# Mutations in a minibinder against a Thioclava DUF4174 protein

The target was a DUF4174 domain-containing protein from Thioclava.

Target sequence: MEGSMISGMKAGISAAMLCAVGAGVNPAMADESLIEPLVVSRGDLSEYLWTNRVVLIFAPSAQDPDYRVASEMIVERRSGLRERDIVVLAETAPEQGGVLRVKFGVDGFRMLLIGKDGGIKMDEPAPIPAETLFATIDAMPMRQREMGEN

Starting binder sequence: SRAARRLLRLLRRDSLARAQFRSLRGFVRESPEYARLLRELLGGDDREIVEAIVSDPRPPGPPPANASLADVAEFIRAFKARVRAAEEAEAA

The predicted pose of the binder on its target:
């Protein structure tokens, strides 16, 4: 039974992540390629387990000042996010009633860090500064081993 | 049995919890040390959950390569927290 799990299985990433292209809500399209829409109907992060850390952002609108601070940081620090395997998912339309928004009881702006193990590592009602985000991740034993494996 | 029924309900509706559960089975099957760690962190009221993880015959999910005991302990705590949150939401 040794080595019975084959690493060749991949969760399919559907092209639907680009469904907003040409939809007429596009002033944030460059930010949306770095910040993916949180899939409302699925409400699950299982495809990221052991692959990515997830930053979840909930905001009352795409024009929310805290959302703008967070998204500007994400653009500015994209190489640091990529180095740490971070995927950024955002929901800026509370009327859509996303499953994760309901589970977290979000009211207003919320930003979370989910570890590769699926656990909540940070959960804040305000933008997390990049320095804090990276310092938290870099203190994790898994991250320290990742850096040694490079 | 009560903990087992709650776990089954969670696993039916929460695919991340399912993925975590499958990974826990992978860790436990790889090493008796991880099985002991699971029992230490989930013991007491969660003992039925430990038994469900250890005895489930379905294929486990892939564990990460070279996970340390610290990584596995954090992972067990994350899974326990997710089960606990589901129990609290159901009781409300």

All structures and effects on binding described here were inferred by computation, and none was observed experimentally.

## L16I

In the starting design, L16 on the binder's second helix lay against target residues L45, S46 and L49. The variant with isoleucine here was a far poorer predicted binder, and no reliable complex was obtained. Isoleucine has the same size and hydrophobicity as leucine but branches nearer the backbone, so this patch may be sensitive to side-chain shape.

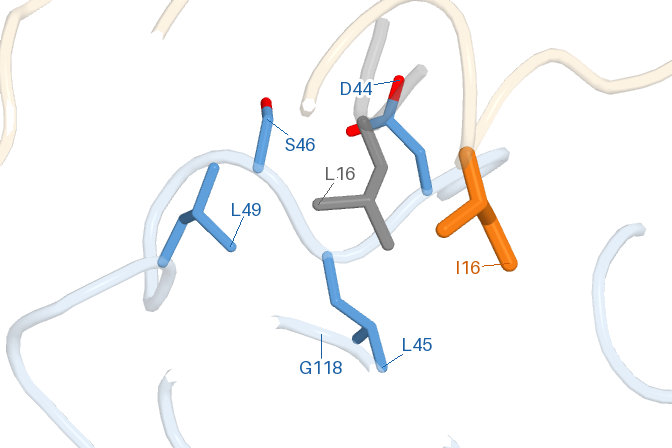
L16I beside target D44, L45, S46, L49 and G118, with the old side chain in gray, the new one in orange and target residues in blue. Each close-up shows one of several predicted models, with close polar atoms joined by dashes; some don't hold up in repeat predictions, and the text doesn't count them.

## A19V

Binder A19, one turn along the same helix, only grazed target S46 and L49. With valine in its place, the design came out far behind in the prediction, and its position on the target was uncertain. The small alanine may have filled what little room there was.

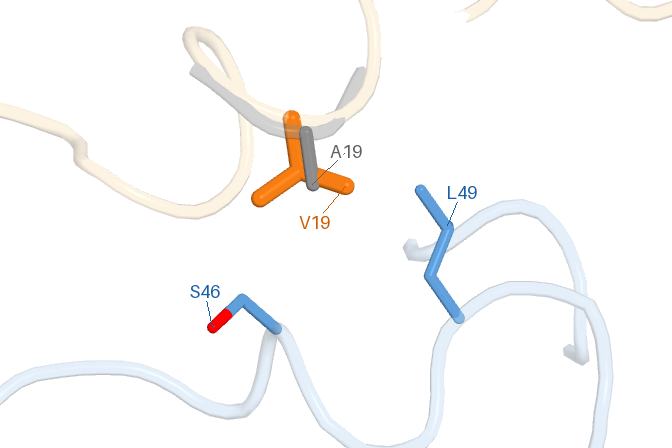
A19V with target S46 and L49.

## F75Y

F75, on the binder's fifth helix, rested against target W50 and D117. The tyrosine variant underperformed badly in silico and gave no dependable binding geometry. Tyrosine adds only a hydroxyl, which suggests that a polar group was poorly accommodated on this ring.

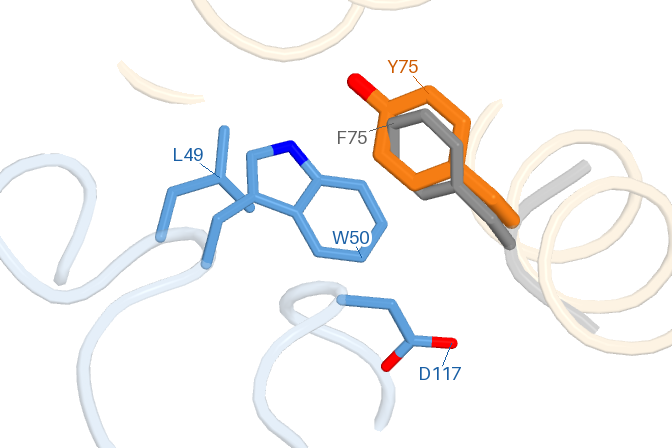
F75Y with target L49, W50 and D117.

## L16Y

Tyrosine replaced binder L16, the residue in contact with target L45, S46 and L49. This variant was greatly inferior by the score, with no credible docked arrangement. As with isoleucine, a poor fit was a plausible cause, here from a bulky, rigid ring.

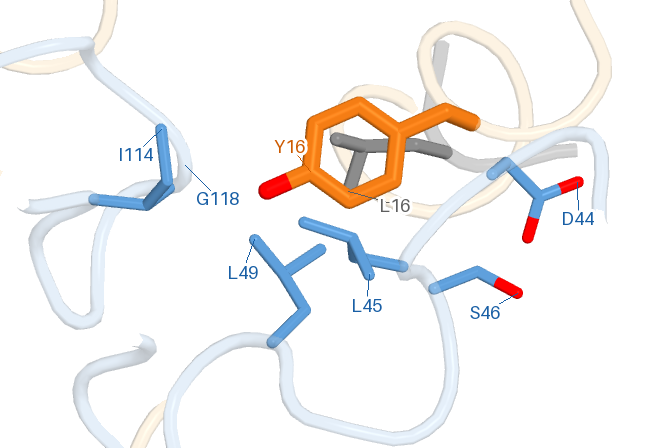
L16Y with target D44, L45, S46, L49, I114 and G118.

## F27L

F27, on the binder's second helix, lay against target W50 and was changed to leucine. The variant outperformed the starting design in silico and became the best design so far. L27 made no persistent contact with the target, so the gain had no direct explanation at the interface. The smaller side chain may have helped its neighbours settle around W50.

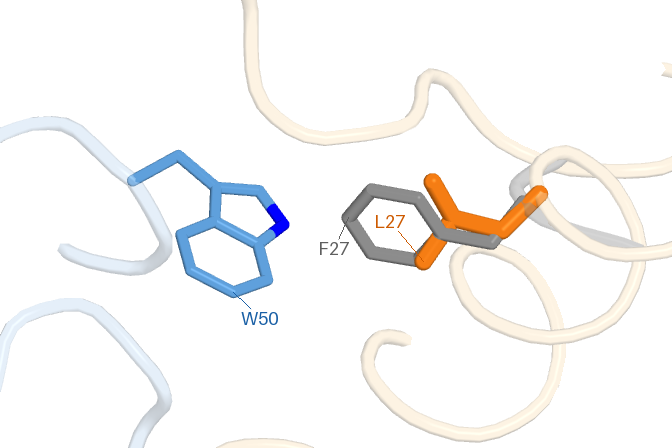
F27L with target W50.

## N66E

In the F27L design, the backbone of binder loop residue N66 was hydrogen-bonded to target R145. Substituting glutamate made a much poorer predicted binder that could not be placed with confidence. Although glutamate can pair with arginine, the original bond came from the main chain. The mutation may have altered the loop's shape or brought negative charge too near target E149.

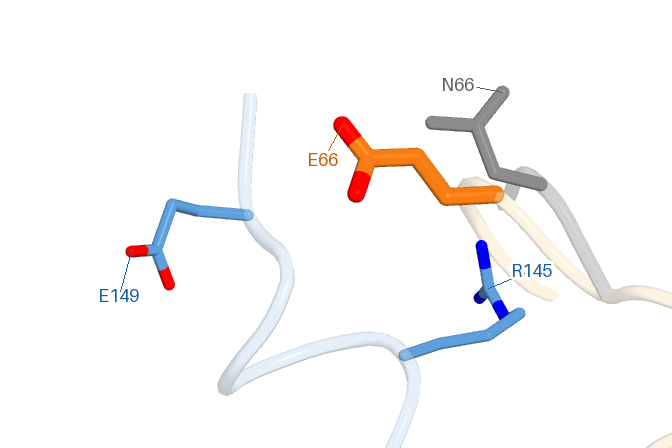
N66E with target R145 and E149.

## R58G

Binder R58 sat in a loop and had no lasting contact with the target. Its replacement by glycine came out ahead in the prediction, and the best design so far now carried F27L and R58G. G58 also stayed clear of the target. Elsewhere, binder L16 exchanged contact with target S46 for contact with L45, and binder R82 gained a hydrogen bond to the backbone of target G118. Glycine's conformational freedom may have allowed a small adjustment in how the binder sat.

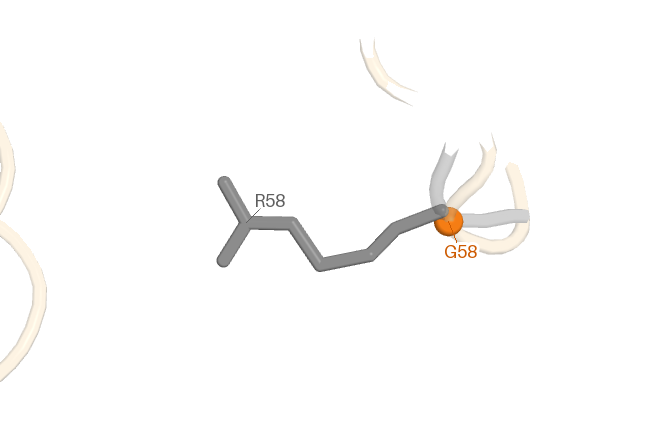
R58G, with no target residue near enough to be drawn.

## A67W

A67, in the binder loop before the fifth helix, brushed target R145 and was mutated to tryptophan. The variant was far inferior by the score to the F27L/R58G design. W67 lay against target W50 and M142, and binder S23 also packed against W50, but binder L16 lost contact with target L45. The large ring may have won its contacts by shifting the binder away from a more valuable one.

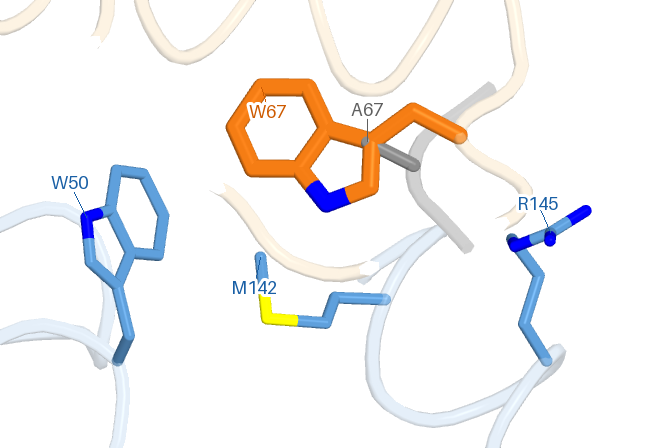
A67W with target W50, M142 and R145.

## P62V

Binder loop residue P62 made only slight contact with target W50. The valine variant fell well behind in the prediction and had no well-defined place on the target. Proline restricts the backbone, so its removal probably loosened a loop that bordered the interface.

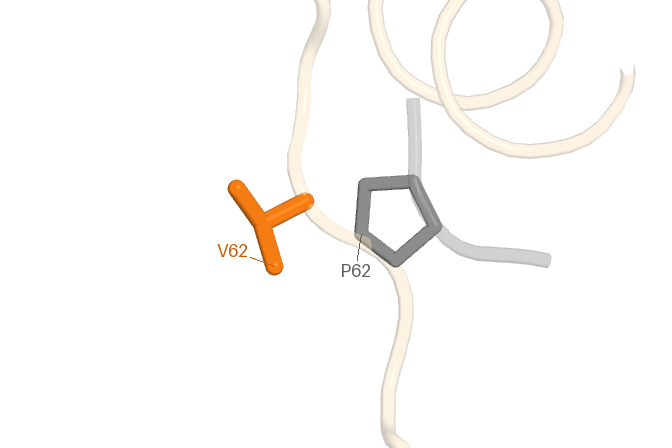
P62V, with no target residue near enough to be drawn.

## A19L

Leucine was introduced at binder A19, which lightly touched target S46 and L49. The result was a far poorer predicted binder, without a trustworthy complex. Leucine suits helices better than valine does, so the shared outcome pointed to lack of space as the likelier problem.

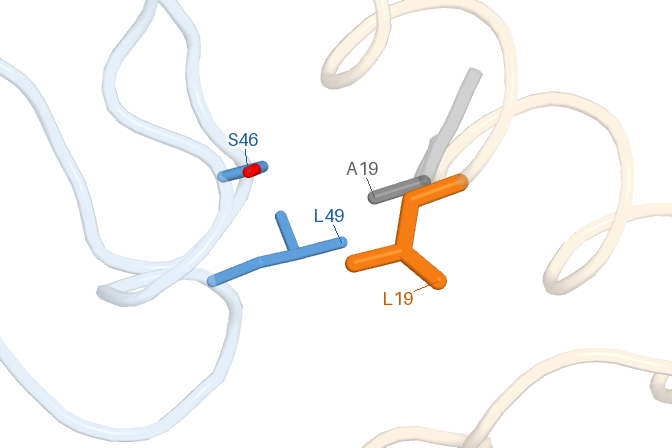
A19L with target S46 and L49.

## L16N

In the best design so far, binder L16 was nestled against target L45, L49 and G118. Changing it to asparagine caused the design to underperform severely in silico, and the binding mode was unresolved. A short polar amide was probably a poor partner for two leucines. Together, the isoleucine, tyrosine and asparagine variants suggested a need for both leucine's shape and its hydrophobicity.

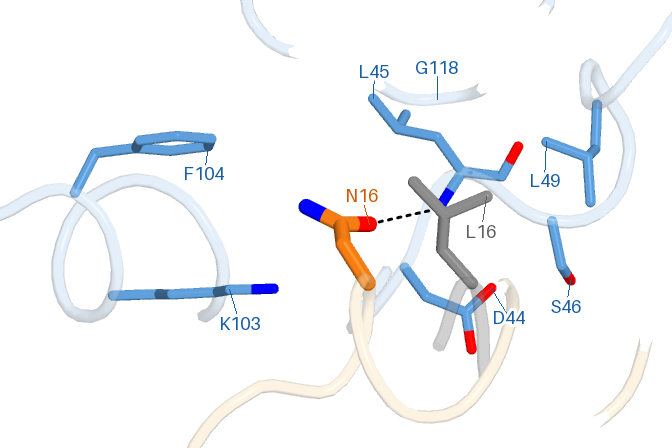
L16N with target D44, L45, S46, L49, K103, F104 and G118.

## S68R

Binder loop residue S68 formed a hydrogen bond with target R145. The variant with arginine here was much inferior by the score. R68 lay against R145 without that bond, bringing two positive charges together. Repulsion and the lost hydrogen bond were the likely costs.

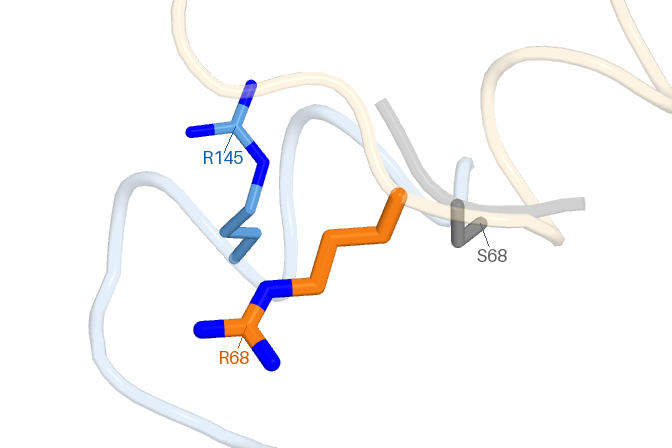
S68R with target R145.

## P63Q

P63, in the binder's loop, just reached target W50 and was replaced by glutamine. This made a better predicted binder, and P63Q joined F27L and R58G in the best design so far. Q63 still only skimmed W50, but the adjacent binder P62 gained contact with target L49. Releasing one proline's constraint may have let the other lie more closely against the target.

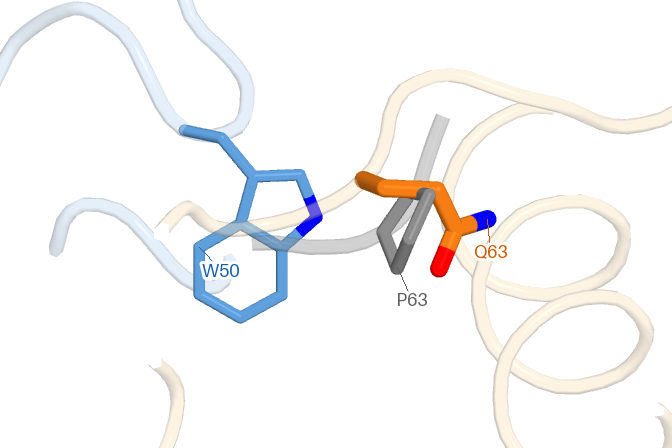
P63Q with target W50.

## F75H

Histidine replaced binder F75, whose ring lay against target W50 and D117. The variant came out far behind the F27L/R58G/P63Q design in the prediction. H75 kept both contacts and the backbone of binder P62 gained a hydrogen bond to W50, while binder L16 lost contact with target L49. The smaller, more polar ring may have supported the hydrophobic interface less well.

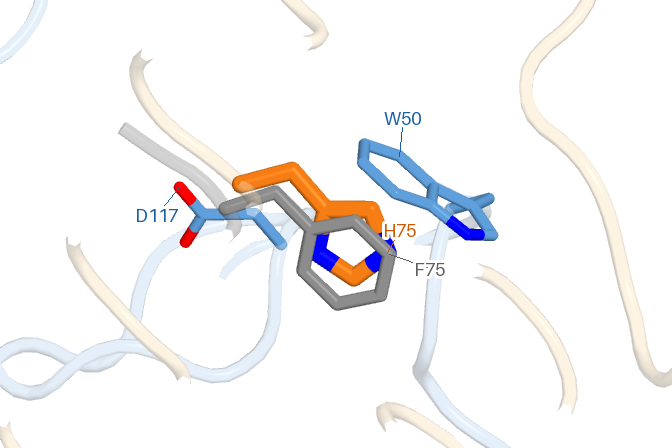
F75H with target W50 and D117.

## F75Q

Binder F75, in contact with target W50 and D117, was next changed to glutamine. This variant underperformed by a wide margin in silico, and no convincing complex emerged. Tyrosine, histidine and glutamine all added polarity, which suggested that the site favored a wholly nonpolar ring.

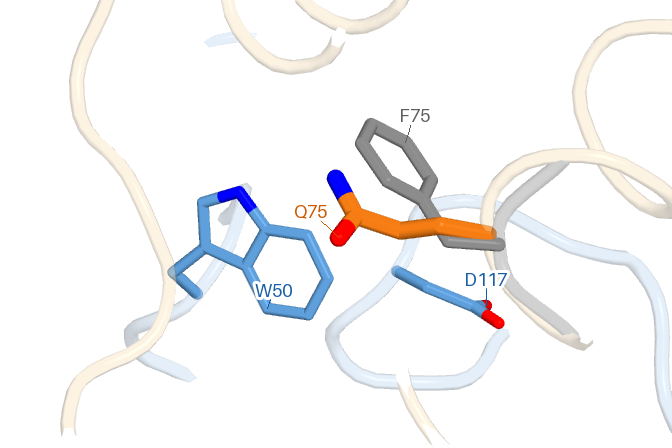
F75Q laid onto the earlier design's pose, with target W50 and D117.

## P62F

Binder P62, by now resting against both target L49 and W50, was mutated to phenylalanine. The variant was markedly inferior by the score and could not be reliably positioned. Neither valine nor phenylalanine had stood in for proline, so its compact ring and backbone constraint probably mattered more than hydrophobicity alone.

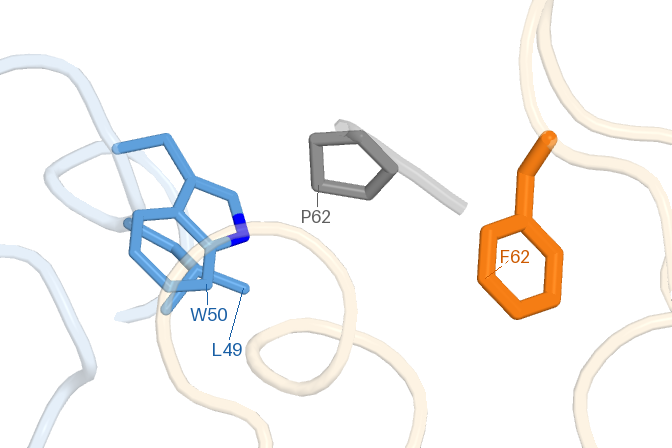
P62F laid onto the earlier design's pose, with target L49 and W50.

## D71Y

D71, on the binder's fifth helix, formed a salt bridge with target R145, packed against target M142 and hydrogen-bonded to its backbone. Tyrosine at this position gave a far poorer predicted binder. Y71 lay against target W50 and M142 but made neither polar interaction.

Binder S23 gained packing against W50, and the P62 backbone gained a hydrogen bond to it. However, binder L16 lost contact with target L45, P62 with L49, and S68 lost its bond to R145. Added packing around W50 apparently could not repay these losses.

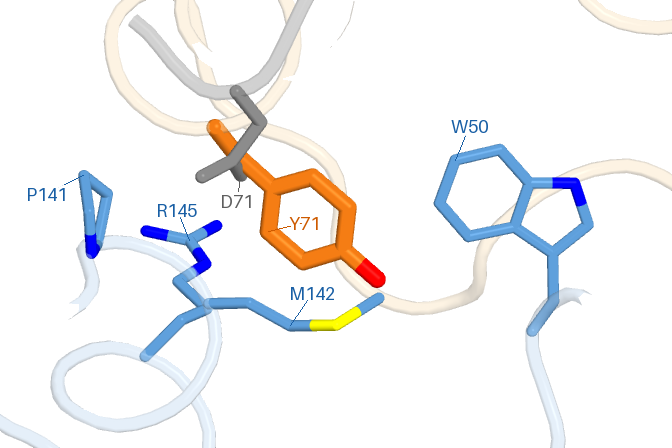
D71Y with target W50, P141, M142 and R145.

## P64G

Binder loop residue P64 sat against target W50 and was changed to glycine. The design came out far behind in the prediction. G64 made only marginal contact with W50, and binder P62 no longer packed against target L49. Removing the proline ring probably took away both a contact surface and the stiffness that positioned the loop.

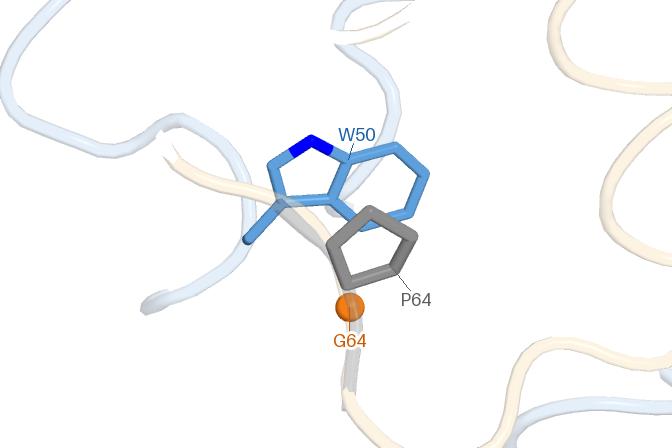
P64G with target W50.

## The final design and the target's preferences

The best design overall carried F27L, R58G and P63Q. It was a far better predicted binder than the starting design, and its interface was modelled with confidence.

Final binder sequence: SRAARRLLRLLRRDSLARAQFRSLRGLVRESPEYARLLRELLGGDDREIVEAIVSDPGPPGPQPANASLADVAEFIRAFKARVRAAEEAEAA

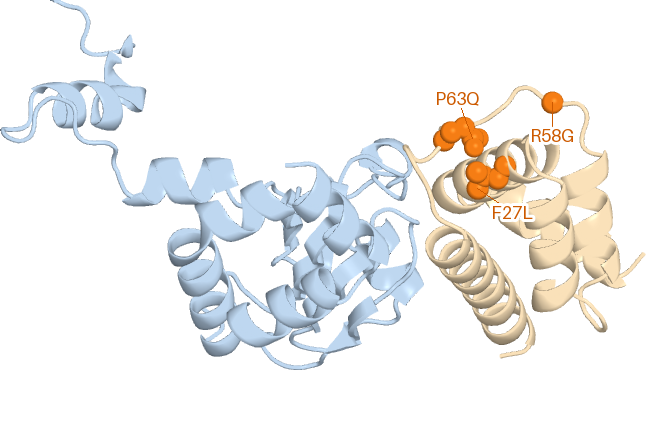
The whole final complex, with the target in pale blue, the binder in pale orange and side chains that differ from the start as orange spheres.

The predictions favored a closely fitted hydrophobic centre over target L45, L49 and W50. On the binder, this meant leucine at 16, a small alanine at 19, phenylalanine at 75, and prolines at 62 and 64. Every substitution tested at these positions was strongly disfavored, even the conservative L16I and F75Y.

Around target R145, the predictions favored aspartate at binder position 71 for the salt bridge, serine at 68 for a hydrogen bond, and asparagine at 66, whose backbone supplied another. Further modelled contacts joined binder D14 to target K103 and E74 to K121 by salt bridges, and S15 to D44 and S23 to W50 by hydrogen bonds. Binder Q20 and R82 bonded to the backbones of target D117 and G118, and binder A70 lay against target P141. These binder positions were not mutated, so their individual importance remained untested.

The predicted gains came from leucine at 27, glycine at 58 and glutamine at 63, none of which made substantial contact with the target, so they probably acted through their neighbours or the binder's shape. The predictions favored such indirect adjustments and argued against extra bulk at 19, 67 or 71, polar groups at 16 or 75, positive charge beside target R145, and removal of the prolines that lay against target W50 at 62 and 64.